User: How does this starting minibinder sit on its target, a putative pterin-4-alpha-carbinolamine dehydratase from Pseudomonadota?

Binder: SKEEIFELLAEDPELASDIFMYFLLKYGPYFGMNVKINMPEEDIEEFKEKFEEFLEEYGDEFESEEELFEFFLELAKEMRIR

Target: MSLATERCIPDAPAMPVDDTVKLAAAQLDDWQVIGPQLEKTFRFGNFHETMALVNAIAWIAHSQDHHPDLEVDYNRCRVIWSTHSAGGLTRNDFICAARVDALFPDSDTE

Folding the sequences together gives this model.
Amino acid sequence: MSLATERCIPDAPAMPVDDTVKLAAAQLDDWQVIGPQLEKTFRFGNFHETMALVNAIAWIAHSQDHHPDLEVDYNRCRVIWSTHSAGGLTRNDFICAARVDALFPDSDTE
Amino acid sequence: SKEEIFELLAEDPELASDIFMYFLLKYGPYFGMNVKINMPEEDIEEFKEKFEEFLEEYGDEFESEEELFEFFLELAKEMRIR
């Protein structure tokens, strides 16, 4: 099952912590599980490429009605998914992270 | 018109990025997004000036902040595939 083809649902339950680590390792590209957060930092050669990612993530968040925290520099964007209302990471966090990964198909990165 | 603004910004991605960055800073929380920017305050002030100039010239084309947000989301998709 590809996470990137799933859709976020309202009121998703928190996942067991061991399941979050396994899912990140199995289906995501270099995202780290840190407590109740799922995060990845992306780096670019200039600001407009950085902002292109930020804009694409905004579109994913809008379409899925699930929103990240972002830390933005000129050449860097740290993307942080979490589900505060669930008290832990949910499948929605992983669906959204996988959709971000889908912006970079392996044909472009390899 | 919105189409003319879309073409203008699509041809100037640096300007579009500066305007959108400040838009997200100001209105992102309203749309559920929290954005933290690690940049000098003088650079953030420059983004603000560009955003305010954009609104002064083209703001009448948009009925709400939500409409402006959706406009920038569509623009970002166009710019990313280029």
């Amino acid at each position: 099952m590809s996470l990137a083809t799933e859709r976020c649902i309202p009121d998703a339950p928190a996942m067991p912590v061991d399941d979050t680590v396994k899912l990140a390792a199995a289906q995501l590209d270099d995202w780290q599980v840190i407590g109740p957060q799922l995060e990845k930092t992306f780096r670019f050669g200039n600001f407009h490429e950085t902002m292109a990612l930020v804009n694409a993530i905004a579109w994913i968040a809008h379409s899925q009605d699930h929103h990240p925290d972002l830390e933005v520099d000129y050449n860097r964007c740290r993307v942080i998914w979490s589900t505060h209302s669930a008290g832990g990471l949910t499948r929605n966090d992983f669906i959204c992270a996988a959709r971000v990964d889908a912006l970079f198909p392996d044909s472009d990165t390899e | 018109s919105k189409e003319e603004i879309f073409e203008l910004l699509a041809e100037d991605p640096e300007l579009a990025s500066d305007i959108f960055m400040y838009f997200l800073l100001k209105y992102g929380p309203y749309f559920g997004m929290n954005v933290k920017i690690n940049m000098p305050e003088e650079d953030i002030e420059e983004f603000k000036e560009k955003f305010e100039e954009f609104l002064e010239e083209y703001g009448d084309e948009f009925e709400s902040e939500e409409e402006l947000f959706e406009f920038f989301l569509e623009l970002a998709k166009e710019m990313r595939i280029r």

Expert: Its strand pairs with the backbone of target Leu70 and Val72. Binder Ser17 and Met21 cover target Phe47 and Met51, while binder Met33 and Leu73 meet target Ala58. Every structure and effect here comes from computational prediction, with nothing measured in a lab.

User: What do Asp18Phe and Asp43Val do to affinity?

Expert: Predicted affinity holds steady. Binder Phe18 settles against target Phe47, while Val43 still touches target Tyr74 but cannot hydrogen-bond to it. The start remains the parent sequence, the best so far.

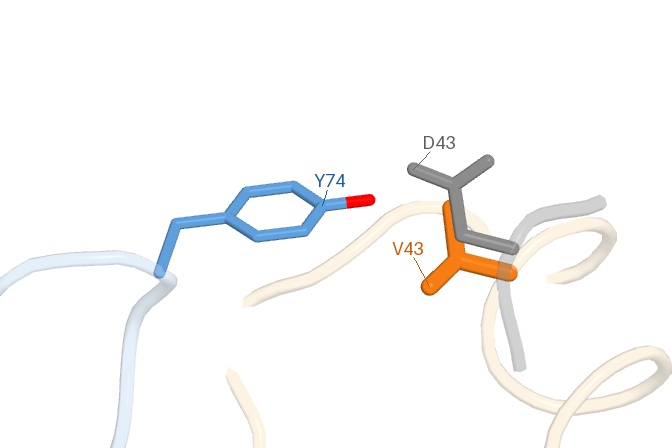
Asp43Val beside target Tyr74, with the old side chain gray, the new orange and target residues blue. Only one of the repeated predictions is pictured each time, with dashes for its possible hydrogen bonds; the discussion ignores those that don't recur across predictions.

User: How do Phe20Ile and Glu70Leu affect the bound state?

Expert: Its modelled stability barely changes, so neither is kept. The smaller Ile20 retains target Met51 but loses Asn55, while binder Leu70 picks up target Trp59.

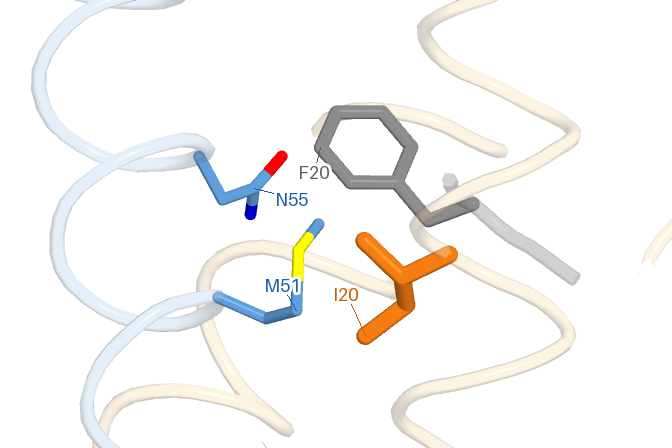
Phe20Ile beside target Met51 and Asn55.

User: How would a design with Met33Phe and Ile37Val fare?

Expert: Likely better, and it becomes the parent sequence. In a binder loop, Phe33 keeps target Ala58 and His67 and adds Ala61 and Pro68, suggesting that the ring fills this helix-loop junction more fully. Binder position 37 only grazes target Val72 either way, though neither swap is tested alone.

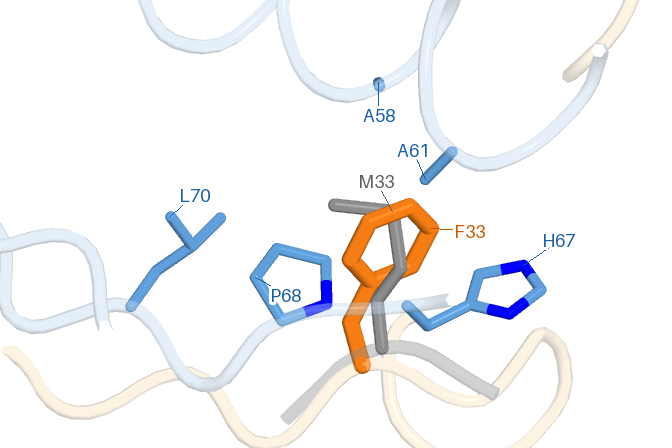
Met33Phe among target Ala58, Ala61, His67 and Pro68.

User: Do Pro13Gln and Leu24Glu favour or disfavour complex formation?

Expert: They are predicted to disfavour it and are dropped. Both sit in the binder's second helix and hardly touch the target, but binder Phe69 loses target Ala58. A charge replacing leucine near target Met51 and Val54 may disturb hydrophobic packing.

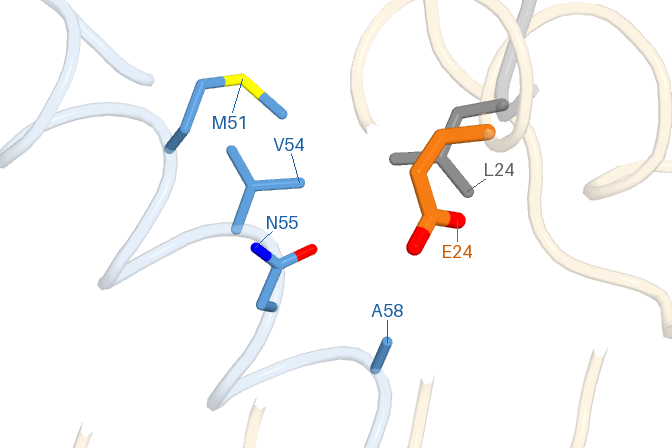
Leu24Glu near target Met51, Val54, Asn55 and Ala58.

User: What happens to affinity with Val35Met and Asp43Leu?

Expert: Predicted affinity falls, so the parent sequence stays. On the binder's strand, Met35 adds target Val72, but Leu43 leaves target Tyr74, and the second helix loses contacts with target Phe47 and Met51. The longer methionine may crowd that helix.

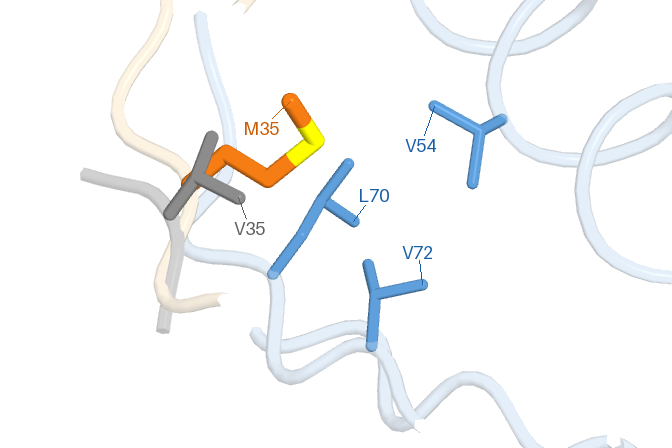
Val35Met beside target Val54, Leu70 and Val72.

User: How does the bound state respond to Phe33His, Asp43Ile and Leu73Val?

Expert: It is strongly destabilised in the prediction, and the swaps are discarded. The more polar His33 loses target Ala61 and Pro68, Ile43 loses the hydrogen bond to target Tyr74, and the shorter Val73 loses target Ala58 and His62. These losses probably add up.

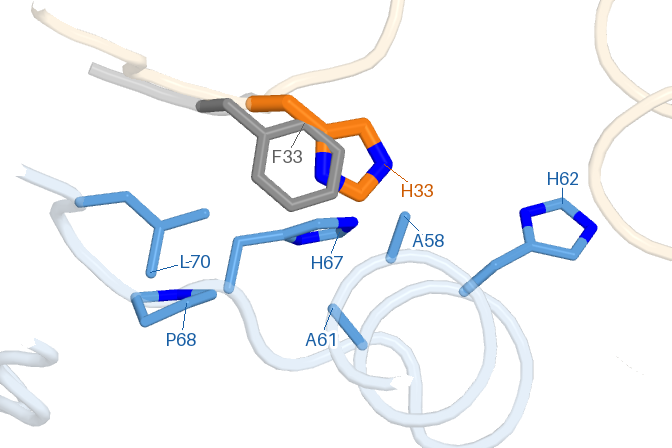
Phe33His among target Ala58, Ala61, His67 and Pro68.

User: With Phe33Ile and Phe47His, how would the binder compare?

Expert: Likely worse than the parent sequence, which stays. Ile33 gives up target Ala61 and Pro68. His47, in the binder's third helix, keeps the target's own Phe47 but loses its Tyr74. Losing either phenyl ring could be responsible.

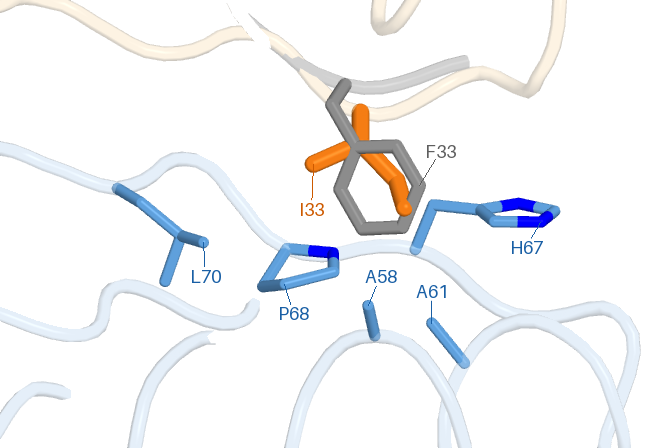
Phe33Ile among target Ala58, Ala61, His67 and Pro68.

User: Is complex formation helped or hindered by Ser17Tyr and Met39His?

Expert: Greatly hindered, by prediction, so both are dropped. The binder shifts, with Tyr17 leaving target His48 and Met51 for Phe47, Asp73 and Tyr74. Binder His39 loses nearly all of methionine's packing. Tyrosine may be too bulky for serine's site.

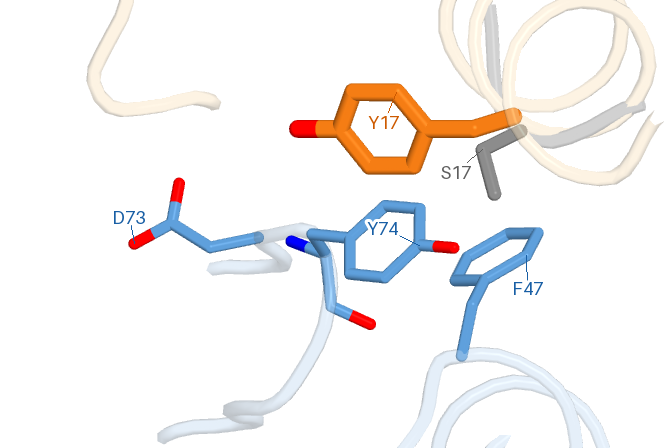
Ser17Tyr with target Phe47, Asp73 and Tyr74, the old binder overlaid on the new pose.

User: What do Phe6Ile, Met21Leu and Met39Leu do to affinity?

Expert: Nothing meaningful is predicted, and none is kept. Binder position 6 lies off the interface. Leu21 retains target Phe47 and Met51, and Leu39 loses only target Val72, so leucine seems a fair hydrophobic substitute.

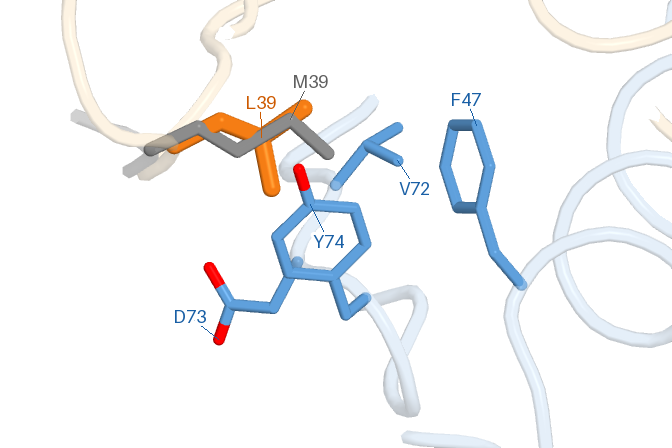
Met39Leu among target Phe47, Val72, Asp73 and Tyr74.

User: What is the impact of Phe31Trp, Phe33Leu and Ile81Asn on the bound state?

Expert: Its computed stability is about the same, leaving the parent sequence in place. Trp31 preserves the backbone hydrogen bond to target His67. Leu33 trades target Ala61 and His67 for Leu70, and binder position 81 makes no lasting contact.

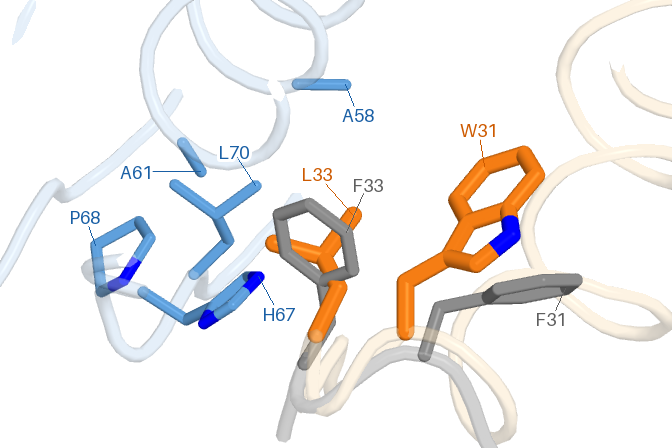
Phe33Leu and Phe31Trp near target Ala58, His67, Pro68 and Leu70.

User: Were the binder to carry Ser17Ala and Glu78Val, how would it fare?

Expert: Likely far better, making this the parent sequence. Ala17 keeps target His48 and Met51 and adds Phe47, plausibly because a methyl group suits that snug, largely nonpolar patch. Binder Val78 has no steady target contact but may contribute indirectly.

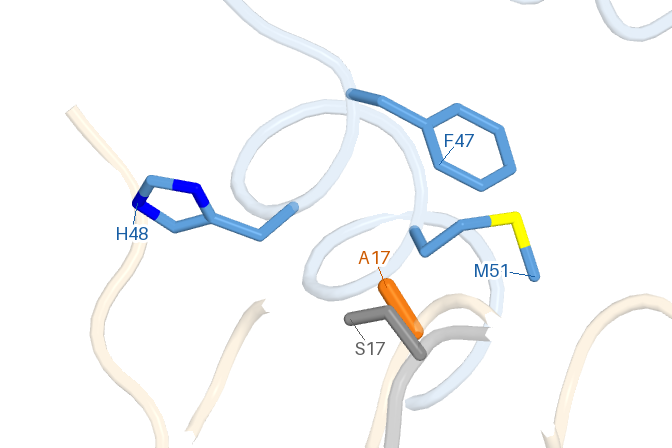
Ser17Ala beside target Phe47, His48 and Met51.

User: Is complex formation favoured or disfavoured by Met39Leu and Leu55Ile?

Expert: Neither, in the prediction, so they are left behind. Leu39 again loses target Val72 while holding Phe47, Asp73 and Tyr74. Binder position 55 stays off the interface.

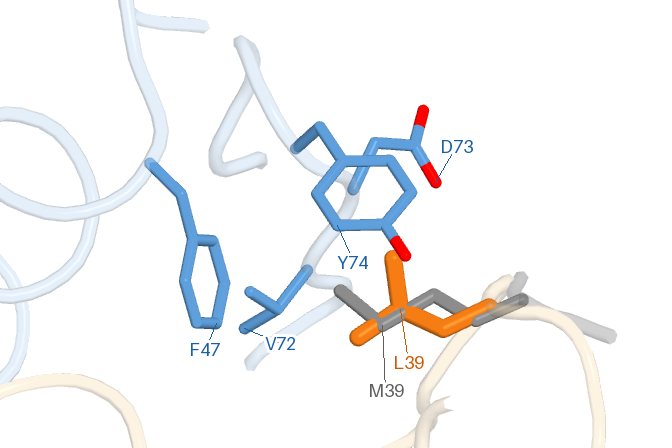
Met39Leu beside target Phe47, Val72, Asp73 and Tyr74.

User: How does affinity respond to Pro13Val and Met21Leu?

Expert: It is expected to stay level, and the parent sequence stands. Val13 meets target His48 as proline does, and Leu21 covers target Phe47 and Met51 as methionine does.

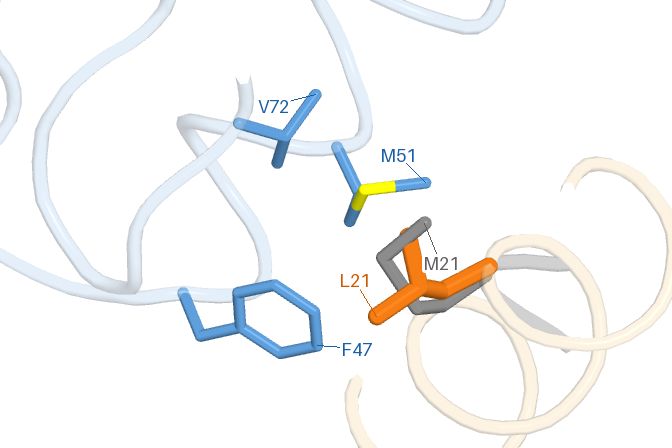
Met21Leu near target Phe47, Met51 and Val72.

User: How would you characterise the bound state with Phe33Leu and Lys77Leu?

Expert: About as stable in the model, so neither carries forward. Leu33 loses target Ala61 and Pro68, while Leu77, in the binder's last helix, rests on target Trp59, possibly compensating.

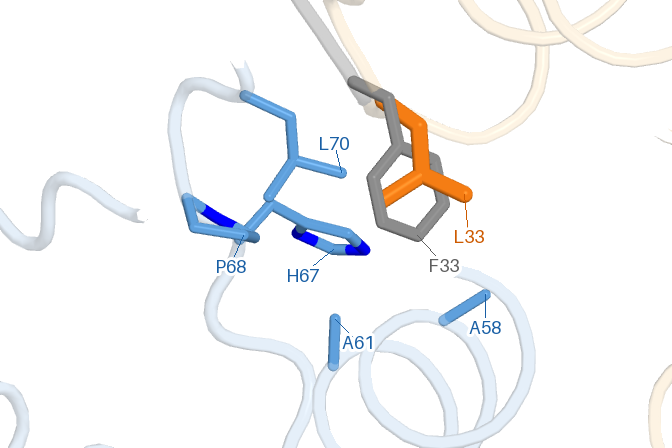
Phe33Leu among target Ala58, Ala61, His67 and Pro68.

User: How would Glu14Asp with Phe33Leu compare?

Expert: Likely on par with the parent sequence, which is retained. The shorter Asp14 draws back from target His48, and Leu33 misses target Ala61. Neither contact appears essential.

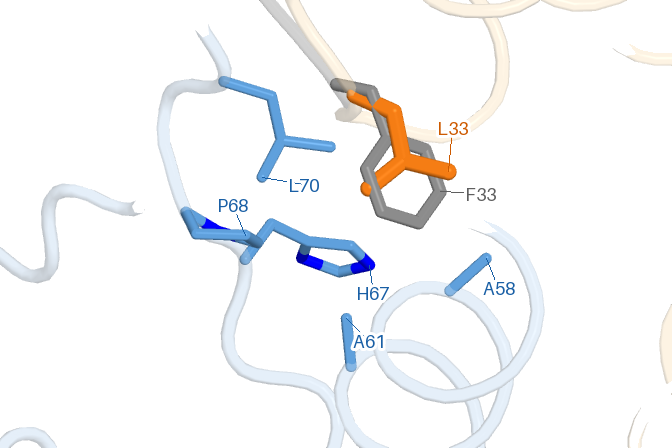
Phe33Leu near target Ala58, Ala61, His67 and Pro68.

User: Do Ala17Asp, Asp18Glu and Ala76Gly favour or disfavour complex formation?

Expert: They are predicted to favour it, and all are kept. Asp17 preserves alanine's contacts and adds a hydrogen bond to target His48, while binder Glu70 gains one to target His62. Glu18 only brushes target Phe47, and Gly76 largely releases target Asn55. The new bonds may explain the gain, but no swap is isolated.

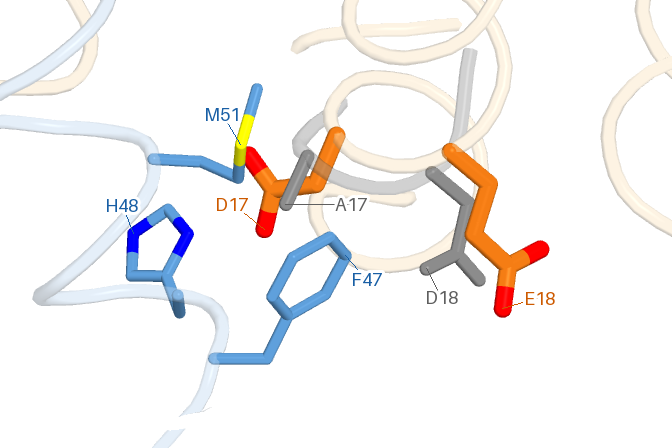
Ala17Asp and Asp18Glu beside target Phe47, His48 and Met51.

User: Which design is best overall?

Expert: That last one, predicted to bind far better than the start. It carries Ser17Asp, Asp18Glu, Met33Phe, Ile37Val, Ala76Gly and Glu78Val.

Sequence: SKEEIFELLAEDPELADEIFMYFLLKYGPYFGFNVKVNMPEEDIEEFKEKFEEFLEEYGDEFESEEELFEFFLELGKVMRIR

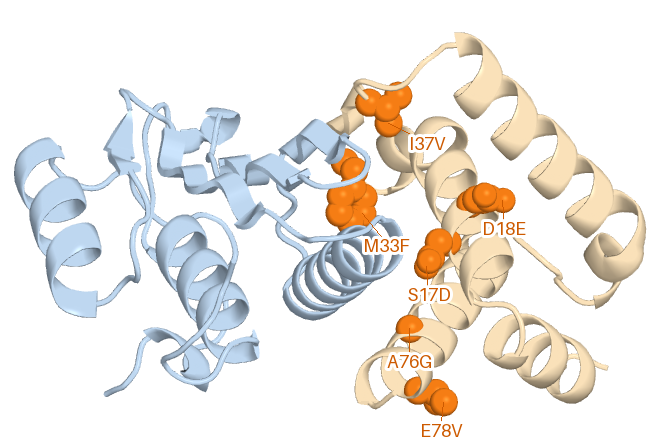
The final complex, target pale blue and binder pale orange, with side chains changed from the start as orange spheres.

User: What does this target want from a binder?

Expert: The predictions favour backbone pairing from binder positions 34, 36 and 38 to target Leu70 and Val72, flanked by hydrophobic packing. Around target Phe47, they favour a compact alanine or aspartate at binder position 17, methionine or leucine at 21 and 39, and phenylalanine at 47. Around target Ala58, they favour binder Leu73 and Phe33, with leucine tolerated at 33.

Binder changes to avoid, each seen only alongside other swaps, are tyrosine at 17, glutamate at 24, methionine at 35, isoleucine at 33, valine at 73, and histidine at 33, 39 or 47.